Client: This site mixes a greasy helical patch with acidic strands and a lysine-bearing loop. How does one nanobody satisfy all of them? The target is glycine cleavage system H protein from Trichuris.

Target sequence: MEKACTCPFRAKRLYTDKHEWVLINGQEGTVGISDYAQEALGELVYVQLPEVGTSLKQFAESCVVESVKAASDVYSPVSGTVTEVNNSLEETPSLVNKSCLDNGSTLLAKGWLYKLKLSEPSELEKLLDETKYERLVEKLRADE

Starting nanobody: EVQLVESGGGLVQAGGSLRLSCVASGIDLSDHLTAWYRQPPGNERDWVATIYKEKTYYADSVKGRFTVSRDNAKNTLYLQMNSLEPEDTATYYCWDFWDIIWGQGTLVTVSS

The predicted pose of the binder on its target:
Amino acid sequence: MEKACTCPFRAKRLYTDKHEWVLINGQEGTVGISDYAQEALGELVYVQLPEVGTSLKQFAESCVVESVKAASDVYSPVSGTVTEVNNSLEETPSLVNKSCLDNGSTLLAKGWLYKLKLSEPSELEKLLDETKYERLVEKLRADE
Amino acid sequence: EVQLVESGGGLVQAGGSLRLSCVASGIDLSDHLTAWYRQPPGNERDWVATIYKEKTYYADSVKGRFTVSRDNAKNTLYLQMNSLEPEDTATYYCWDFWDIIWGQGTLVTVSS
Repeated sequence: MEKACTCPFRAKRLYTDKHEWVLINGQEGTVGISDYAQEALGELVYVQLPEVGTSLKQFAESCVVESVKAASDVYSPVSGTVTEVNNSLEETPSLVNKSCLDNGSTLLAKGWLYKLKLSEPSELEKLLDETKYERLVEKLRADE
Repeated sequence: EVQLVESGGGLVQAGGSLRLSCVASGIDLSDHLTAWYRQPPGNERDWVATIYKEKTYYADSVKGRFTVSRDNAKNTLYLQMNSLEPEDTATYYCWDFWDIIWGQGTLVTVSS
């Protein structure tokens, strides 16, 4: 049975209410989409990543993800300058759909989208920690 | 606060057509990722069609027969269903990706 992605990187994630996450390490942020988002969108067949050097504002469109059944913009959780993009997604977009598995037998999170250097650290206060984000998703699903 | 309300379901003979509506309140559908799902009696919900901005997507079983569209002025999502088959019998739901919200559903029964 696959764990619910309890790797150390997931425990440090902050979330938007648009189902993006950012993992903060000093001045660096790594951005991805949540487990709900990748599950709801389905297996991705295409990802459009930002160019390295792009300046992003908090909640601005940064990427596009697309499956056989849906496409969605990804909104940057924080302001910053893009320093790295996950080029593996050009060949294998479905890496976004694979959960982070931290059990020593599976590759570490390869489903991140881009990394940026934070320009406004105070923006993190607007984001949800893991517990609050999980409660948000549980509350919304309970209304089914 | 956020609500989706489906309508337009009913009884129709095979080969017929129906147009379903989903009226949204509390969100602006113009920039939302929204979809139609259906739940046949005694089965799980199956994806039918998705619309996001200018892009539309269809399940293989409905391609060429169903068309999803949106009227931004009325904040309404539509599903035009043509050439209906008994296998299309289901409760149809609209769904919003960001708010993780479903409508109450509208029943479509296709008789032979």

Consultant: In general, it must bury the nonpolar surface while giving polar groups partners to replace the water they lose. All structures and outcomes here are computed by a model, not measured. Numbering is sequential along each chain, and each mutant is compared with the parent, the best design so far.

Client: Take Phe97→Ile/Ile100→Asn in CDR3. Phe97 nestles among the target's His19, Tyr36, Ala37, Ala40 and Leu41, while Ile100 meets its His19, Tyr36, Val137 and Leu140.

Consultant: That ranks far worse, and the model cannot place the nanobody reliably. Removing a ring and adding a polar amide probably leaves this greasy patch poorly covered.

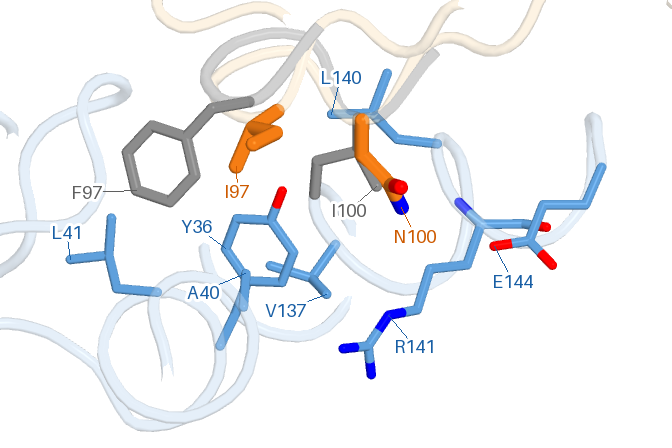
Phe97→Ile/Ile100→Asn overlaid on the parent's pose near target Tyr36, Leu41 and Val137, with old side chains gray, new ones orange and target residues blue. The close-ups each come from a single predicted structure, whose polar contacts are dashed; the discussion ignores those that don't recur across predictions.

Client: What about Phe97→Val/Ile100→Met, against that same patch?

Consultant: Computed binding goes down. Val97 keeps the backbone hydrogen bond to the target's Tyr36 but loses the ring's packing, and the binder's Trp95 leaves target Ala40. Met100 still reaches the target's Tyr36, Val137 and Leu140, exchanging His19 for Arg141. Valine seems too small, though the two effects aren't separated.

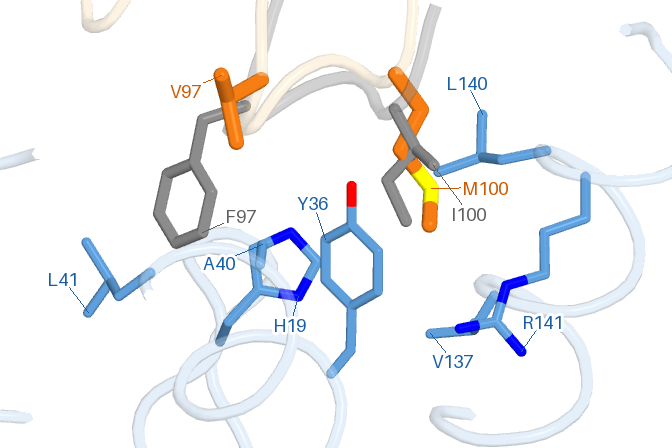
Phe97→Val/Ile100→Met beside target Tyr36, Ala40, Leu41 and Leu140.

Client: And Lys53→Gly/Trp98→Asp? Lys53 in CDR2 forms salt bridges with the target's Glu61 and Asp73. Trp98 in CDR3 leans on target Lys18, its backbone bonding to His19.

Consultant: It is predicted to be very harmful, with no trustworthy docking. Deleting a positive charge and adding a negative one plausibly suits these acidic strands badly.

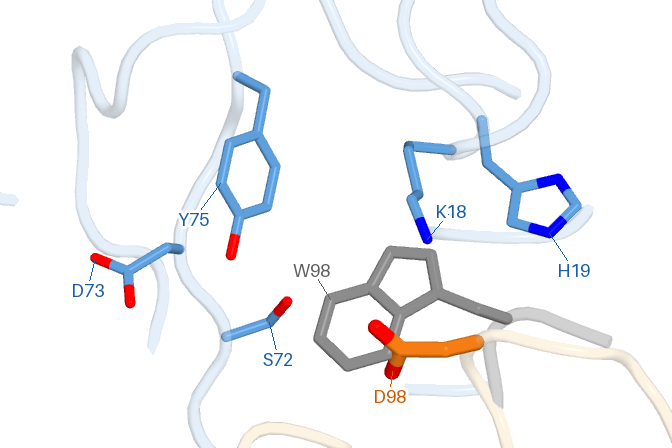
Trp98→Asp overlaid on the parent's pose near target Lys18, His19 and Asp73.

Client: How does Tyr57→Asn/Trp98→Pro fare? Besides Trp98's contacts, it involves CDR2's Tyr57, which hydrogen-bonds to the target's Glu66 and lies along Val68 through Ala71.

Consultant: It underperforms badly in silico, leaving the binding mode uncertain. Asparagine offers less surface than a ring, and proline lacks a backbone NH and may distort CDR3.

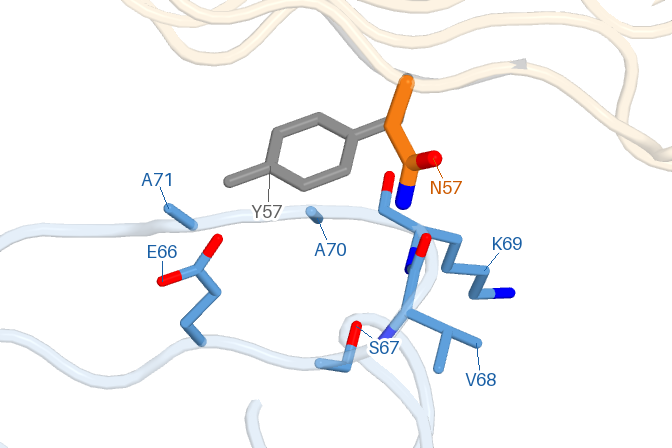
Tyr57→Asn overlaid on the parent's pose by target Glu66 and Lys69.

Client: Consider Tyr52→Leu/Lys53→Leu. CDR2's Tyr52 covers the target's Ala71, Ser72 and Asp73, hydrogen-bonding to Asp73's side chain and backbone, while Lys53 supplies the salt bridges.

Consultant: Expected affinity falls sharply, and no convincing complex emerges. Leucine side chains can neither donate hydrogen bonds nor offset charge, so the target's carboxylates likely go unpartnered.

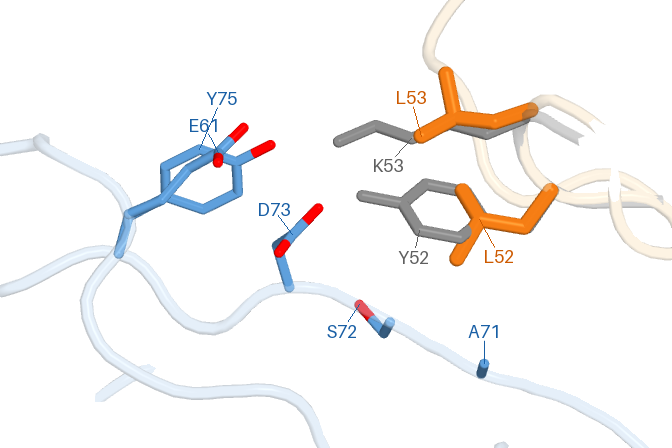
Tyr52→Leu/Lys53→Leu overlaid on the parent's pose near target Glu61 and Asp73.

Client: What of Tyr52→Lys/Phe97→Tyr, changing the ring over the target's Asp73 and the ring by its Leu41?

Consultant: The ranking drops steeply, with no dependable pose to inspect. Lysine may miss the flat fit along the strand, or the added hydroxyl may sit poorly in the nonpolar pocket.

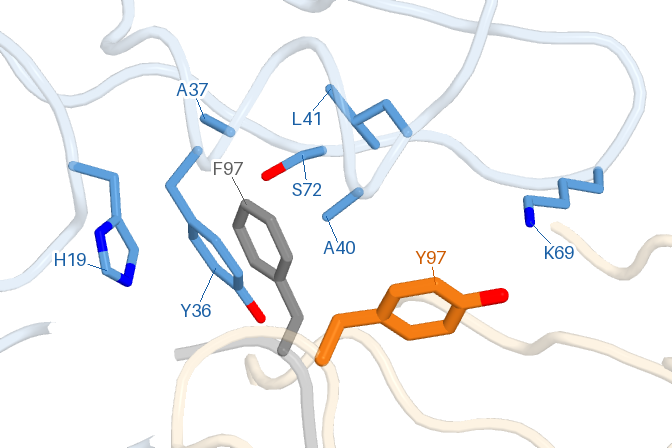
Phe97→Tyr among target His19, Tyr36, Ala40 and Leu41.

Client: And Trp98→Phe/Ile100→Asn, where the old residues touch the target's Lys18 and its Val137 patch, respectively?

Consultant: Computed binding goes far down, and the placement is unreliable. Both mutants with Asn100 fare badly, suggesting that an amide is unwelcome there, although neither isolates it.

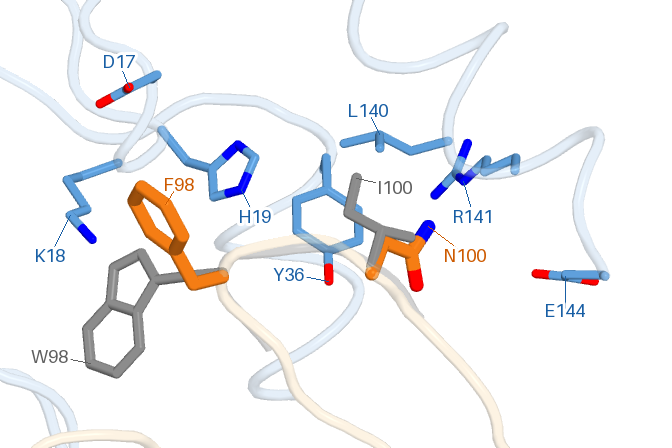
Trp98→Phe/Ile100→Asn overlaid on the parent's pose near target Lys18, Tyr36 and Leu140.

Client: Take Lys53→Tyr/Tyr57→Met. Between them, the old side chains engage the target's Glu61, Asp73 and Glu66.

Consultant: This is expected to reduce affinity greatly, and the model settles on no clear arrangement. Tyrosine has no positive charge and methionine no side-chain donor, which probably shortchanges those acids.

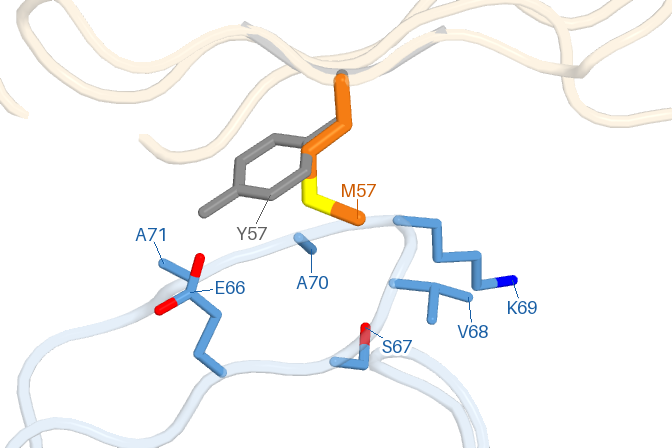
Tyr57→Met overlaid on the parent's pose by target Glu66, Lys69 and Ala70.

Client: How about Trp98→Tyr/Asp99→Phe? Trp98 rests against the target's Lys18, and Asp99 only grazes its Leu140.

Consultant: It ranks better and becomes the parent. Tyr98 preserves the Lys18 contact and the backbone bond to target His19, while Phe99 still just skims Leu140. The binder's Tyr52 gains a hydrogen bond to target Tyr75, and its Leu33 leaves target Ser72. Shedding a charge near a nonpolar helix may help, as may the smaller ring, but neither earns sole credit.

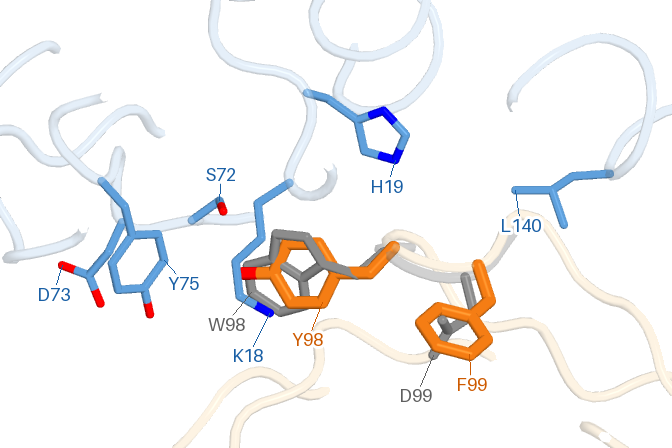
Trp98→Tyr/Asp99→Phe near target Lys18, His19 and Leu140.

Client: On that parent, what does Tyr57→Val/Phe97→Leu do? Those rings contact the target's Glu66 region and its Tyr36 pocket.

Consultant: It is predicted to do serious harm, and no credible pose results. Valine cannot bond to Glu66 through its side chain, and leucine presumably fills the pocket less well.

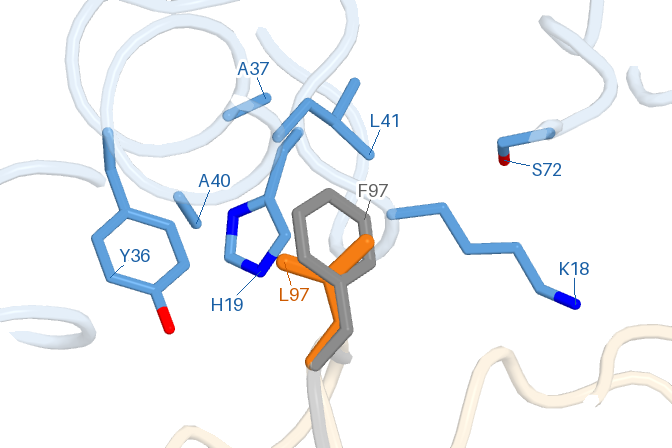
Phe97→Leu among target Tyr36, Ala37, Ala40 and Leu41.

Client: And Thr50→Ser/Tyr52→Glu? CDR2's Thr50 bonds to the backbone of target Lys69 and touches Ala70. Tyr52 bonds to target Asp73 and Tyr75.

Consultant: That ranks much worse. Ser50 keeps its hydrogen bond but loses Ala70. Glu52 retains only the Ala71 contact and puts a negative charge beside Asp73. Repulsion and lost bonds likely outweigh a new bond from the binder's Tyr98 to target Ser72.

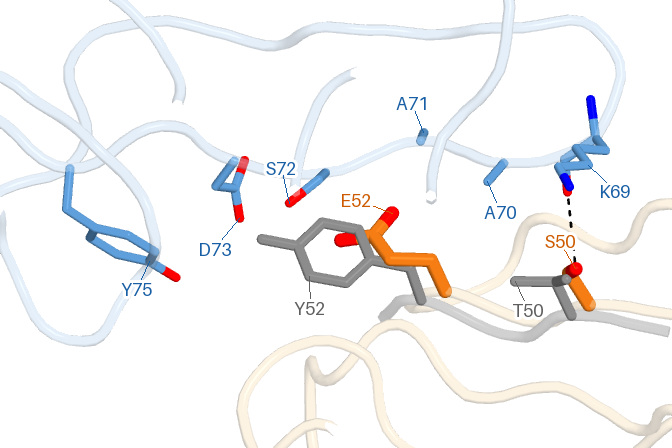
Thr50→Ser/Tyr52→Glu beside target Lys69, Ala71 and Asp73.

Client: What about Phe99→Leu/Ile100→Val? Phe99 brushes the target's Leu140, and Ile100 sits against its His19, Tyr36, Val137 and Leu140.

Consultant: It is predicted to be harmless but no improvement, so the parent stays. Leu99 has no consistent partner, and Val100 trades the target's His19 for Lys139. The binder also loses its Leu33 contact with target Ala70 and its Tyr52 bond to target Tyr75. A smaller nonpolar residue apparently suffices at 100.

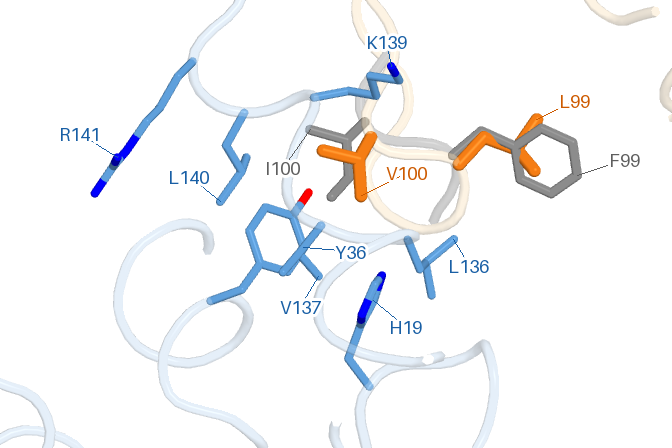
Phe99→Leu/Ile100→Val near target Tyr36, Val137 and Leu140.

Client: Consider Tyr52→Gln/Phe97→Leu, again at the rings facing the target's Asp73 and Tyr36.

Consultant: In silico it falls far behind, without a well-defined complex. Glutamine can hydrogen-bond, but neither replacement offers a flat aromatic face, which may be what both spots need.

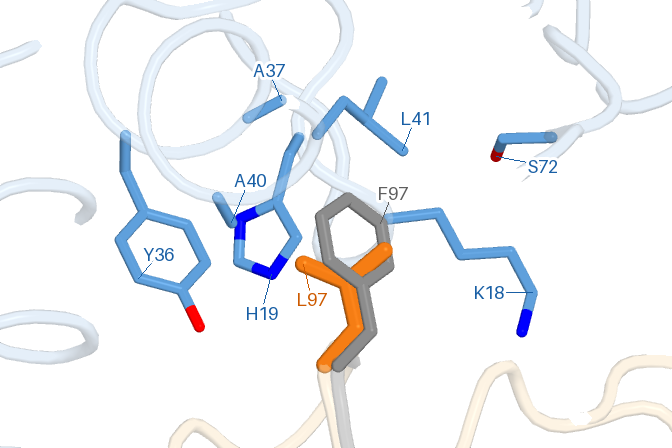
Phe97→Leu near target His19, Tyr36 and Leu41.

Client: What does Tyr52→Lys/Phe97→Tyr do on the current parent, where Tyr52 bonds to target Tyr75 as well as Asp73, and Phe97 occupies the same pocket?

Consultant: It again ranks far worse, though now there is a pose to read. Lys52 forms a salt bridge with Asp73 but loses the ring's other contacts. Tyr97 keeps the pocket contacts and adds a backbone bond to target His19. I suspect that charge pairing cannot replace Tyr52's fit, though burying Tyr97's hydroxyl could also cost.

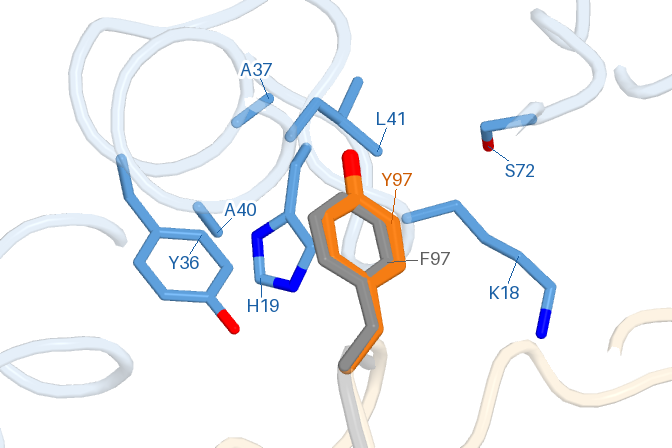
Phe97→Tyr beside target His19, Tyr36, Ala37 and Leu41.

Client: And Tyr57→His/Phe99→Met? Tyr57 bonds to the target's Glu66 and covers Lys69 through Ala71, while Phe99 lightly touches its Leu140.

Consultant: It outperforms the parent in silico and replaces it. His57 keeps the hydrogen bond and the Lys69 through Ala71 contacts, though it no longer packs against Glu66. Met99 remains peripheral, and the binder's Leu33 shifts from target Ala70 to Ser72. A compact ring with a donor seems to suit position 57, but the contacts don't explain the gain or assign it to either mutation.

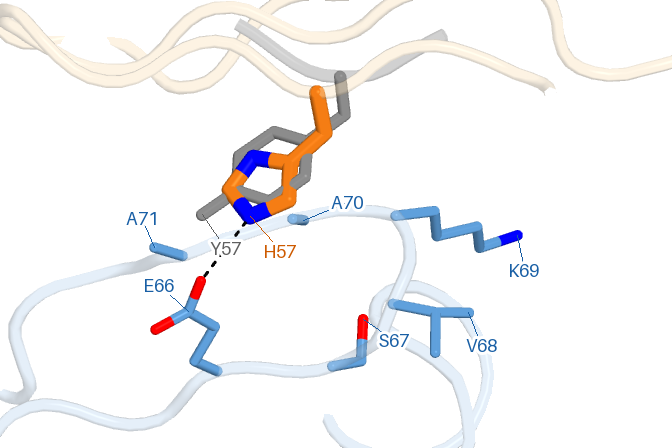
Tyr57→His beside target Glu66, Lys69, Ala70 and Ala71.

Client: What of Tyr52→Met/His57→Trp, where the old rings hydrogen-bond to the target's Asp73, Tyr75 and Glu66?

Consultant: Computed binding drops heavily, and the docking becomes doubtful. Methionine lacks Tyr52's ring and hydroxyl, and tryptophan may be too bulky at 57.

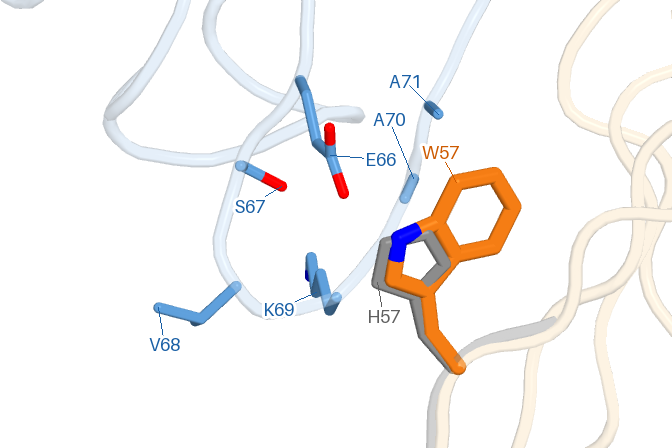
His57→Trp overlaid on the parent's pose near target Glu66 and Lys69.

Client: Which design comes out best overall?

Consultant: The one carrying Tyr57→His/Trp98→Tyr/Asp99→Met relative to the start. It ranks far better than the starting nanobody, and its interface is predicted with confidence.

Final sequence: EVQLVESGGGLVQAGGSLRLSCVASGIDLSDHLTAWYRQPPGNERDWVATIYKEKTHYADSVKGRFTVSRDNAKNTLYLQMNSLEPEDTATYYCWDFYMIIWGQGTLVTVSS

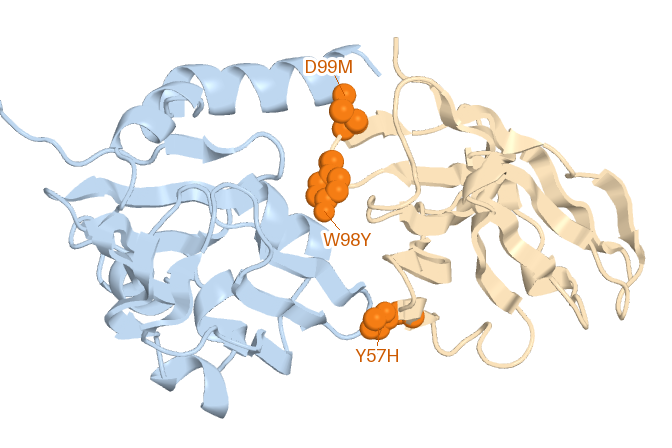
The whole final complex, with the target pale blue, the binder pale orange and side chains that differ from the start as orange spheres.

Client: So what does this target want from a binder?

Consultant: On the helical patch, the predictions favor phenylalanine at binder position 97, against the target's Tyr36, Ala40 and Leu41, and a nonpolar residue such as isoleucine or valine at 100, against its Val137 and Leu140. Tyrosine at 98 suits target Lys18, while 99 is peripheral and accepts uncharged, greasy side chains.

Along the strands, they favor tyrosine at 52 over the target's Asp73, lysine at 53 for its Glu61 and Asp73, and a modest ring with a donor, histidine or tyrosine, at 57 for its Glu66. The binder's Thr50 and framework Trp47 hold the target's Lys69 loop.

They argue against replacing the rings at 52 and 97, removing the charge at 53, placing an acid beside target Asp73, or putting asparagine at 100. Because the mutations all come in pairs, each of these preferences remains an inference.